Our target is a PqqD family protein from Pseudonocardia: MLSVQPKIVEGLDLNELDDGMVVFSESTDTVHHLNHTAAVVLQFCDGTHDADAIAGFVAAAFGLADPPVGATKDCLEALNRQGLVS

The starting antibody Fv, numbered sequentially along each chain, is: VH: QVQLVQSGAEVKKPGASVKVSCKVSGYTLTDLVIHWVRQAPGKGLEWMGGFFSEAGKAIYAQKFQGRVTMTEDTSTDTAYMELSSLRSEDTAVYYCATLGLKSEERKFLGPWGQGTLVTVSS VL: QSVVTQPPSVSAAPGQKVTISCSGSSSNIGSYGVSWYQQLPGTAPKLLIYDNNKRPSGIPDRFSGSKSGTSATLGITGLQTGDEADYYCGTFDSFRFSYVFGGGTKLTVL

Modelled complex:
Amino acid sequence: MLSVQPKIVEGLDLNELDDGMVVFSESTDTVHHLNHTAAVVLQFCDGTHDADAIAGFVAAAFGLADPPVGATKDCLEALNRQGLVS
Amino acid sequence: QVQLVQSGAEVKKPGASVKVSCKVSGYTLTDLVIHWVRQAPGKGLEWMGGFFSEAGKAIYAQKFQGRVTMTEDTSTDTAYMELSSLRSEDTAVYYCATLGLKSEERKFLGPWGQGTLVTVSS
Amino acid sequence: QSVVTQPPSVSAAPGQKVTISCSGSSSNIGSYGVSWYQQLPGTAPKLLIYDNNKRPSGIPDRFSGSKSGTSATLGITGLQTGDEADYYCGTFDSFRFSYVFGGGTKLTVL
Repeated sequence: MLSVQPKIVEGLDLNELDDGMVVFSESTDTVHHLNHTAAVVLQFCDGTHDADAIAGFVAAAFGLADPPVGATKDCLEALNRQGLVS
Repeated sequence: QVQLVQSGAEVKKPGASVKVSCKVSGYTLTDLVIHWVRQAPGKGLEWMGGFFSEAGKAIYAQKFQGRVTMTEDTSTDTAYMELSSLRSEDTAVYYCATLGLKSEERKFLGPWGQGTLVTVSS
Repeated sequence: QSVVTQPPSVSAAPGQKVTISCSGSSSNIGSYGVSWYQQLPGTAPKLLIYDNNKRPSGIPDRFSGSKSGTSATLGITGLQTGDEADYYCGTFDSFRFSYVFGGGTKLTVL
């Protein structure tokens, strides 16, 4: 179940690739492939930010009037379905 | 008046790394968002990434993920971009810039550095 | 192919008006502010327009910007020979969580 303040699950080995990121989970012995957008969102999943805050950091970095809340939430839901955030 | 002044031209061999500096004057680096953009000879502008000082994090273009590192040294008001595993295709002018990106609390926007030519040749 | 497209060139006579288009999608131009940059030969780019239609201090009002749907337009009136340059649009793209530039448009003043 996705927390209001998502946090990366412990025991992950993160490896960057040309087309995204490969995440190895020791606890489930599984490999996950993340696209670039999911990898960007994952870097903010430290348990202290909700989805709106993460979208807000992206908005501040790019000077956006409208934070990409929908895209951010989609990434978080996908990360949660893969068991990479909680 | 805000100025972005970059380090001088570099010649590198394939497989090497380059680190370009961008010194901010006339303003505080941490109140800016420094982006890096390159332009190969005769080609258009290509966004490489940006460093968001408030979060202490960079966001990189997918093409450069794994090869680029963007950092800042607030004690010298200097931003850095390091590109590794250089290839001939990386020959370009590299710019630091505050792109036309603005929040309601605009600090300063618009200035670009003068550019740093990096030539990669065997 | 560029995520956002521009015509490769445009031309007009001194004193005339020209427009430069920038076509994208709902993930970029359709949702986020568009900026325009001027690059004179041998120089760094310069910001002309931000947030679709706003001019930074020092940019004359003969430069204007607009957006409709997923397309943006730079307008330049009263063309001068010093306006001969490459022009780029740029914006955020939420599909890539990245900034994207158009391919550039060379303006020739004849």

All the structures and effects I describe are computed predictions, not measurements, and real binding may differ.

We begin with heavy F52I, in CDR-H2. The way I see it, this substitution is a predicted gain for binding. The phenylalanine lies against target F57, A60 and A61, and the smaller isoleucine keeps F57 and A61. Nearby, heavy K57 gains a salt bridge to target D46, while hydrogen bonds to target Q43 and H36 drop out. I infer that a compact hydrophobic side chain lets the loop settle more favorably. This becomes the working design.

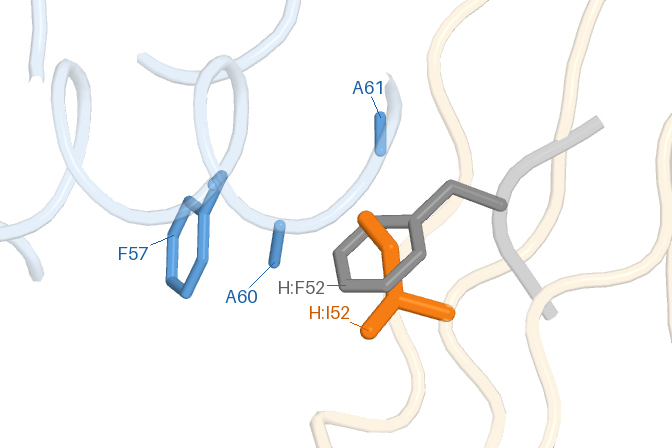
Heavy F52I, with the old side chain in gray, the new one in orange, and target F57, A60 and A61 in blue. Only one of the repeated predictions is pictured each time, with dashes for its possible hydrogen bonds; the description keeps to bonds found in a majority of the models.

Variant heavy I59E, in the same loop, shows a large loss in computed affinity. The isoleucine sits among target V40, F44 and F62. Glutamate gives up F44, the pose moves, and the salt bridge from heavy K57 breaks. Burying a charge in such an oily patch is probably costly, so we keep isoleucine.

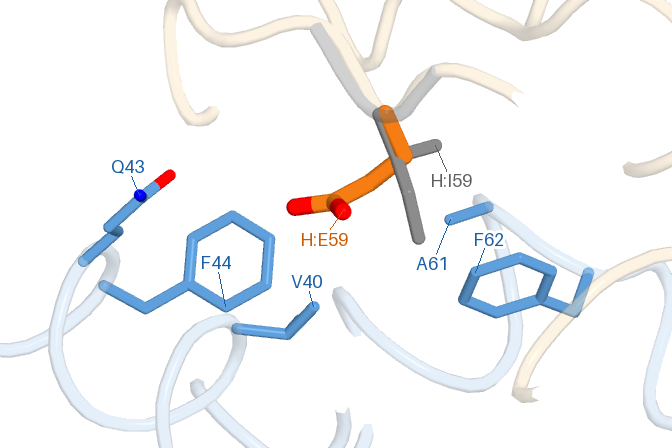
Heavy I59E, with the old binder laid onto the new pose, beside target V40, Q43, F44, A61 and F62.

Relative to the working design, heavy I59T weakens the predicted association with the target. Threonine keeps target F62 and adds a hydrogen bond to target Q43, but it leaves V40 and F44, and the binder shifts again. Apparently a new polar contact cannot pay for the missing hydrophobic ones.

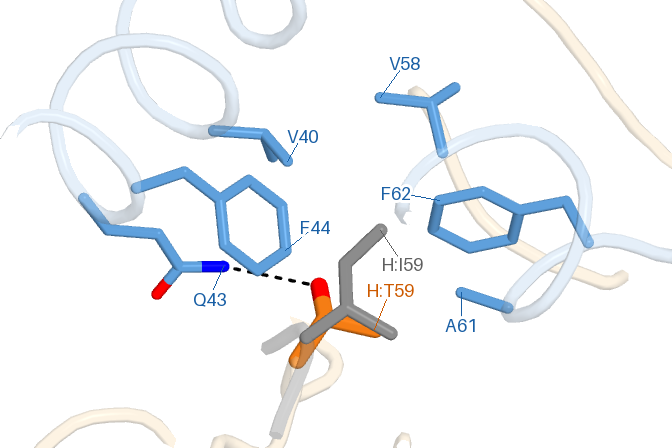
Heavy I59T among target V40, Q43, F44, V58, A61 and F62.

Over in CDR-L3, the interaction made by the light F97Y variant is expected to keep about the strength of the working design. Either ring rests on target T37, V40, V41, V58 and P68. Tyrosine loses target A71 and adds hydrogen bonds to T72 and the P68 backbone. Those bonds may only repay the cost of taking the hydroxyl out of water. We do not carry it forward.

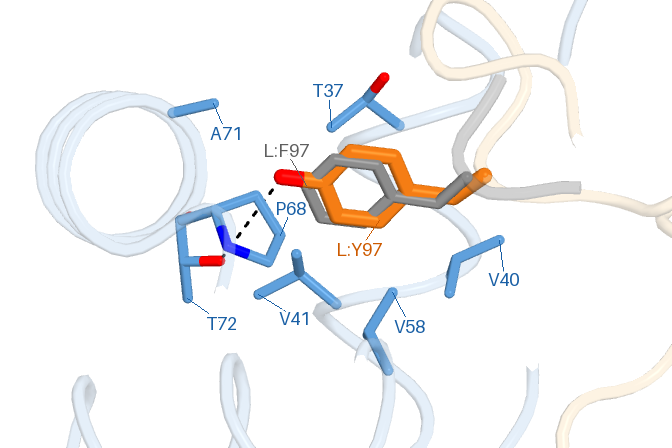
Light F97Y with target T37, V40, V41, V58, P68, A71 and T72.

Under light F97S, modelled binding to the target is far worse. Serine hydrogen-bonds to target T37 and touches H36, but it abandons the hydrophobic pocket that the ring fills. The pose changes, and heavy H35 loses its hold on target A61 and F62. This suggests that the ring helps position both chains.

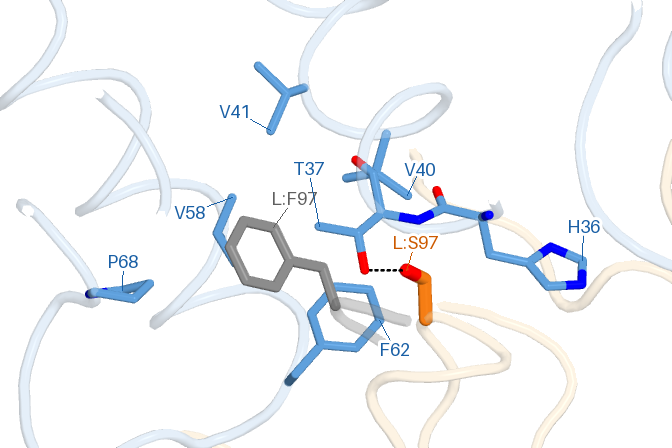
Light F97S near target H36, T37, V40, V41, V58, F62 and P68.

What happens to predicted binding with light F97W is that it goes up. Tryptophan retains the phenylalanine's contacts with target T37, V40, V41, V58 and P68, though not A71. Among the changes elsewhere, heavy I59 reaches target V58, and heavy E54 replaces heavy K57 against target F57. My reading is that the broader ring fills the pocket more fully. It joins heavy F52I in the working design.

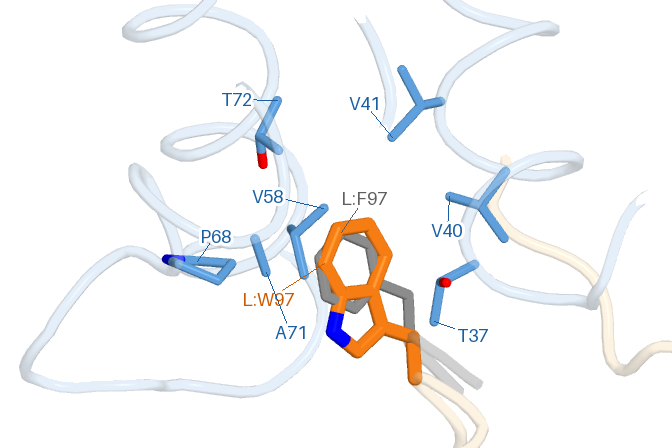
Light F97W surrounded by target T37, V40, V41, V58, P68, A71 and T72.

Now take heavy V33F, in CDR-H1. As I read the prediction, it is a large loss for binding. Valine touches target A61, while phenylalanine touches A60 as well, and heavy L99 in CDR-H3 comes away from target F62. The ring may disturb the neighboring fit, but these modest changes do not really explain so large a drop.

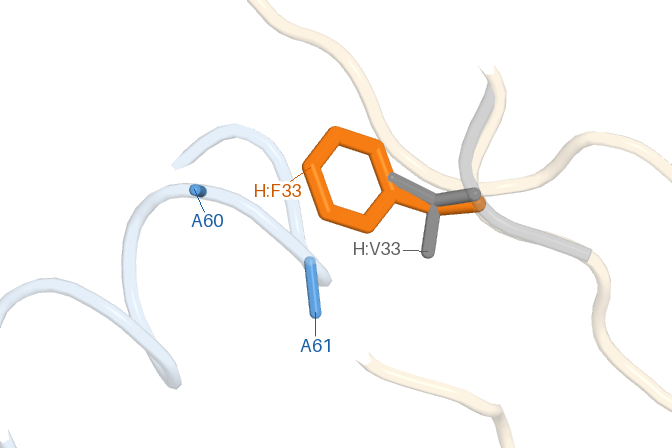
Heavy V33F next to target A60 and A61.

Variant light F92Y, modelled against the target, gives a gain in affinity. This CDR-L3 ring lies against target F62 and L64 with or without the hydroxyl, and the only other change is that heavy Q62 loses a contact with target D18. Tyrosine offers the same aromatic face with a more polar edge, but the contacts leave the gain unexplained. We add it to the working design.

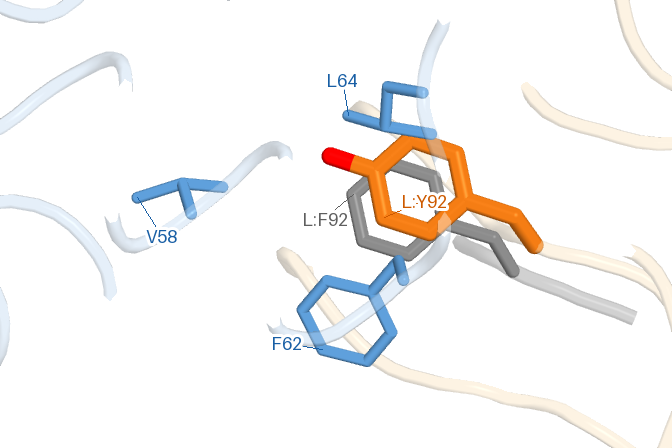
Light F92Y alongside target V58, F62 and L64.

Compared with that updated design, light Y99V loosens the computed association. The tyrosine, also in CDR-L3, only grazes target F62, whereas valine makes fuller contact with it, so lost contact is not the explanation. Perhaps the tyrosine supports the surrounding loops where the antibody chains meet. It stays.

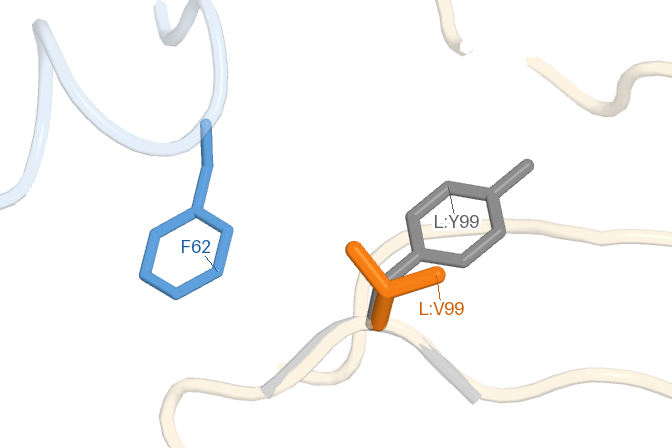
Light Y99V and target F62.

The modelled interaction of the heavy A58W variant loses strength against the working design. This CDR-H2 position hydrogen-bonds to target Q43 through its backbone, and tryptophan keeps that bond without finding anything new. Next door, heavy K57 loses its bond to the Q43 backbone. Both bonds have re-formed in the working design, and I suspect the extra bulk merely unsettles that arrangement.

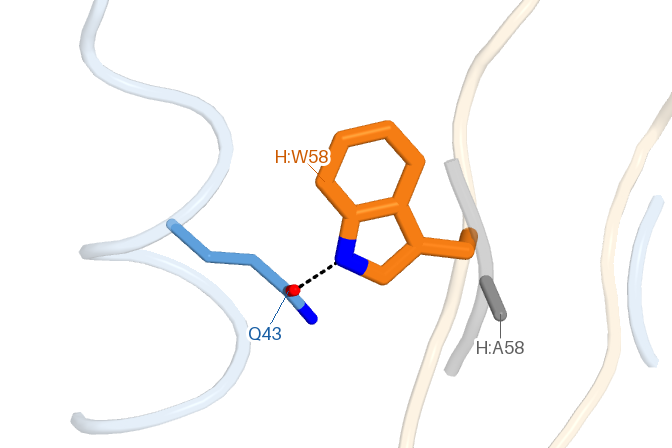
Heavy A58W beside target Q43.

Under heavy I52R, binding is expected to be far worse. Isoleucine nestles against target F57 and A61, but arginine leaves both and just brushes A60. Heavy K57 also loses its bond to target Q43, and new contacts from the CDR3 loops do not rescue the design. A long, charged side chain seems poorly suited to this nonpolar stretch of helix.

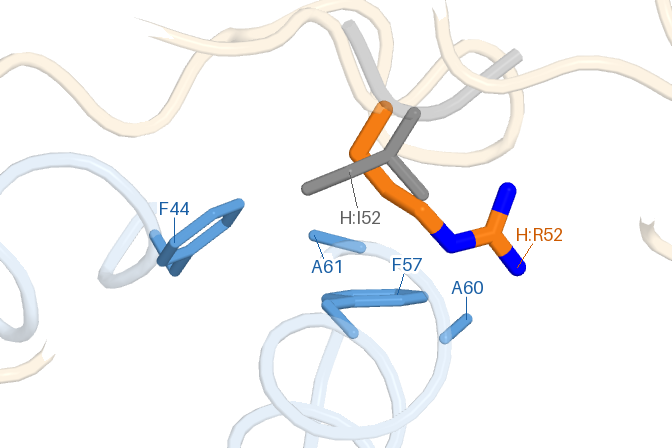
Heavy I52R with target F44, F57, A60 and A61.

With heavy I52N, what happens to computed binding is that it goes down. Asparagine stays against target F57 and even hydrogen-bonds to its backbone, yet it loses A61. Heavy L101 also takes over from heavy L99 at target F62. Since asparagine is roughly isoleucine's size, I take it that compactness is insufficient without hydrophobic character.

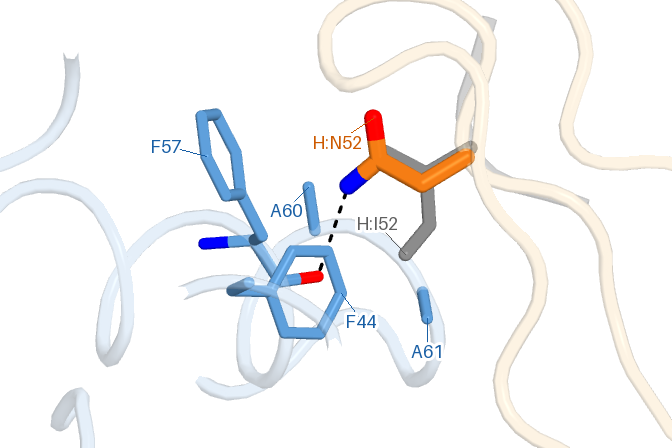
Heavy I52N near target F44, F57, A60 and A61.

To my eye, heavy I52E is a loss for predicted binding. Glutamate keeps target A61 but trades F57 for A60. Heavy E54 also leaves target F57, and heavy H35 leaves target F62. Uncovering F57 is a plausible cost, and isoleucine remains in the working design.

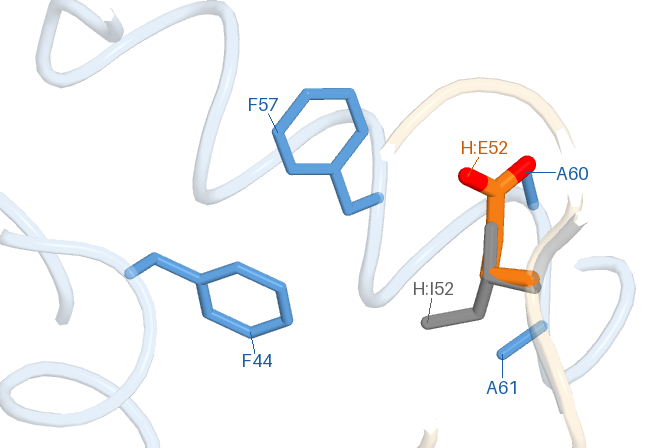
Heavy I52E alongside target F44, F57, A60 and A61.

Variant heavy H35R, in CDR-H1, comes out with a large loss in predicted affinity. Like histidine, arginine hydrogen-bonds to the backbone of target A61 and touches F62. The differences lie around it: heavy V33 slides from target A61 to A60, and heavy K57 loses its links to target Q43 and D46. Accommodating the longer, charged side chain probably strains the rest of the interface.

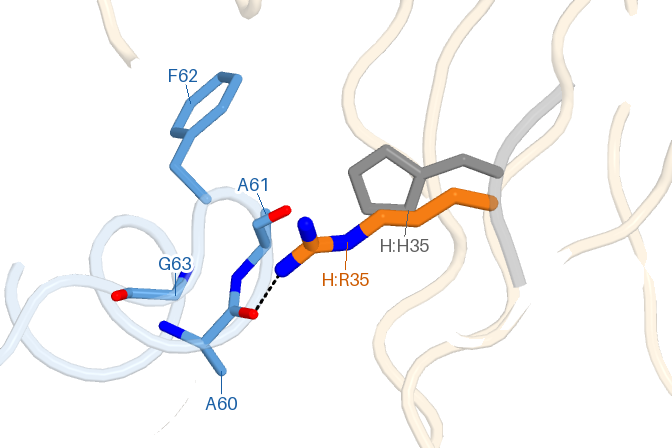
Heavy H35R with target A60, A61, F62 and G63.

The interaction made by the heavy V33Y variant roughly matches the working design in modelled strength. Tyrosine contacts target A60 where valine contacts A61, and no other contacts change. Recall how badly phenylalanine fares here: ring size alone cannot be the reason. One difference is that heavy L99 stays on target F62 this time, which may matter. We keep valine.

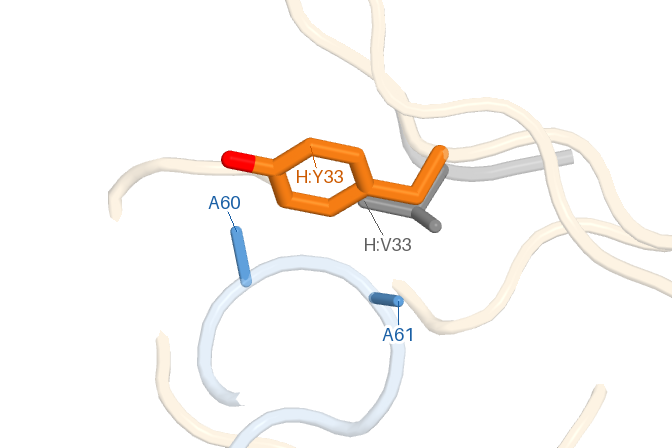
Heavy V33Y beside target A60 and A61.

Under heavy K57Y, back in CDR-H2, computed binding is worse. Lysine lies along target F44, hydrogen-bonds to the Q43 backbone and forms a salt bridge with D46. Tyrosine keeps F44 and hydrogen-bonds to D46, but the charge pair and the Q43 bond are gone. A neutral hydroxyl looks like an incomplete substitute for a positive charge beside this aspartate.

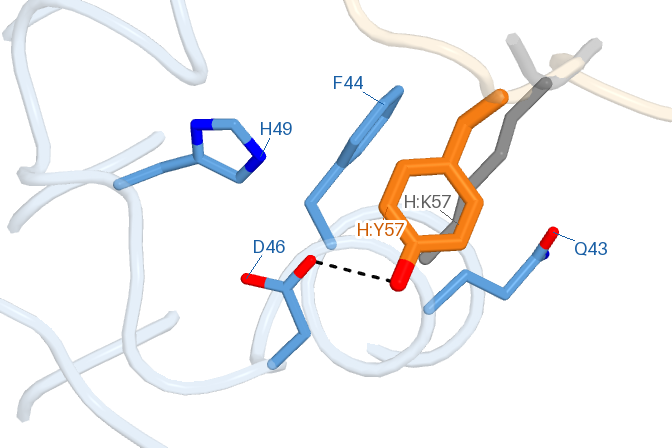
Heavy K57Y among target Q43, F44, D46 and H49.

What happens with light Y32Q is that predicted binding more or less stays put. The CDR-L1 tyrosine leans on target L64, while glutamine only skims it. That contact seems to contribute little, and the working design is unchanged.

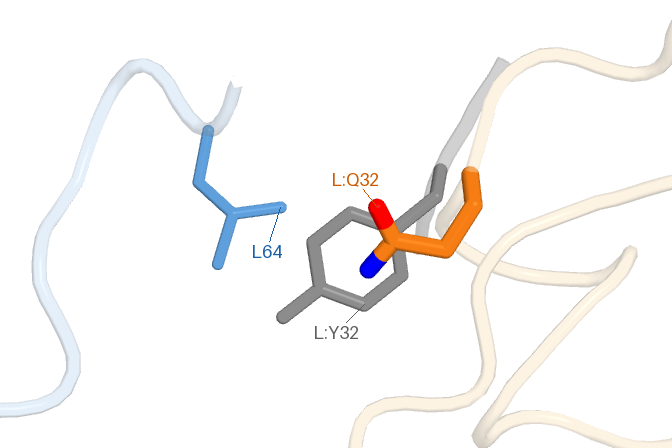
Light Y32Q next to target L64.

Now consider heavy I59T again, this time with light W97 and Y92 present. The way I read the model, it is a large loss for binding. Isoleucine here touches target V40, F44, V58 and F62, while threonine manages only A61 and F62. Heavy V33 and H35 both slip from target A61 to A60. The penalty is steeper than before, perhaps because isoleucine now has more hydrophobic contact to lose.

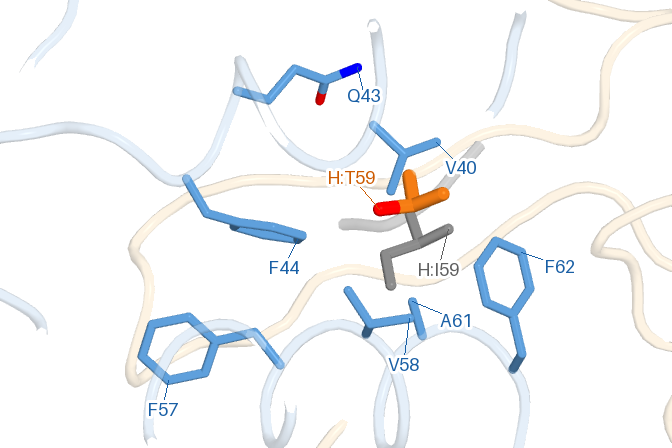
Heavy I59T with target V40, Q43, F44, F57, V58, A61 and F62.

The best design overall carries heavy F52I, light F97W and light F92Y. It is predicted to bind far better than the start, and its interface is modelled with confidence.

Its sequence is: VH: QVQLVQSGAEVKKPGASVKVSCKVSGYTLTDLVIHWVRQAPGKGLEWMGGFISEAGKAIYAQKFQGRVTMTEDTSTDTAYMELSSLRSEDTAVYYCATLGLKSEERKFLGPWGQGTLVTVSS VL: QSVVTQPPSVSAAPGQKVTISCSGSSSNIGSYGVSWYQQLPGTAPKLLIYDNNKRPSGIPDRFSGSKSGTSATLGITGLQTGDEADYYCGTYDSFRWSYVFGGGTKLTVL

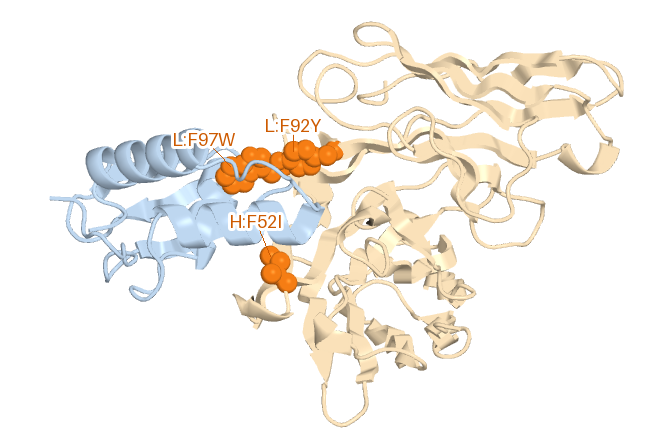
The whole final complex, with the target in pale blue, the binder in pale orange and the side chains that differ from the start as orange spheres.

So what does this target want from a binder? The predictions favor well-fitted hydrophobic side chains on its helical surface. That means a large aromatic at light 97, preferably tryptophan, in the pocket of target T37, V40, V41, V58 and P68. It means isoleucine at heavy 59 over target V40, F44, V58 and F62, and isoleucine at heavy 52 against target F57 and A61. At light 92, beside target F62 and L64, tyrosine is preferred to phenylalanine.

Around that core, the predictions favor keeping histidine at heavy 35 for the target A61 backbone, lysine at heavy 57 for target D46, and tyrosine at light 99. Light 32 tolerates glutamine, and heavy 33 tolerates tyrosine but not phenylalanine. They argue against polar or charged residues at heavy 52 and 59, a small polar residue at light 97, arginine at heavy 35 and tryptophan at heavy 58. In these models, a new hydrogen bond does not make up for leaving the hydrophobic core uncovered.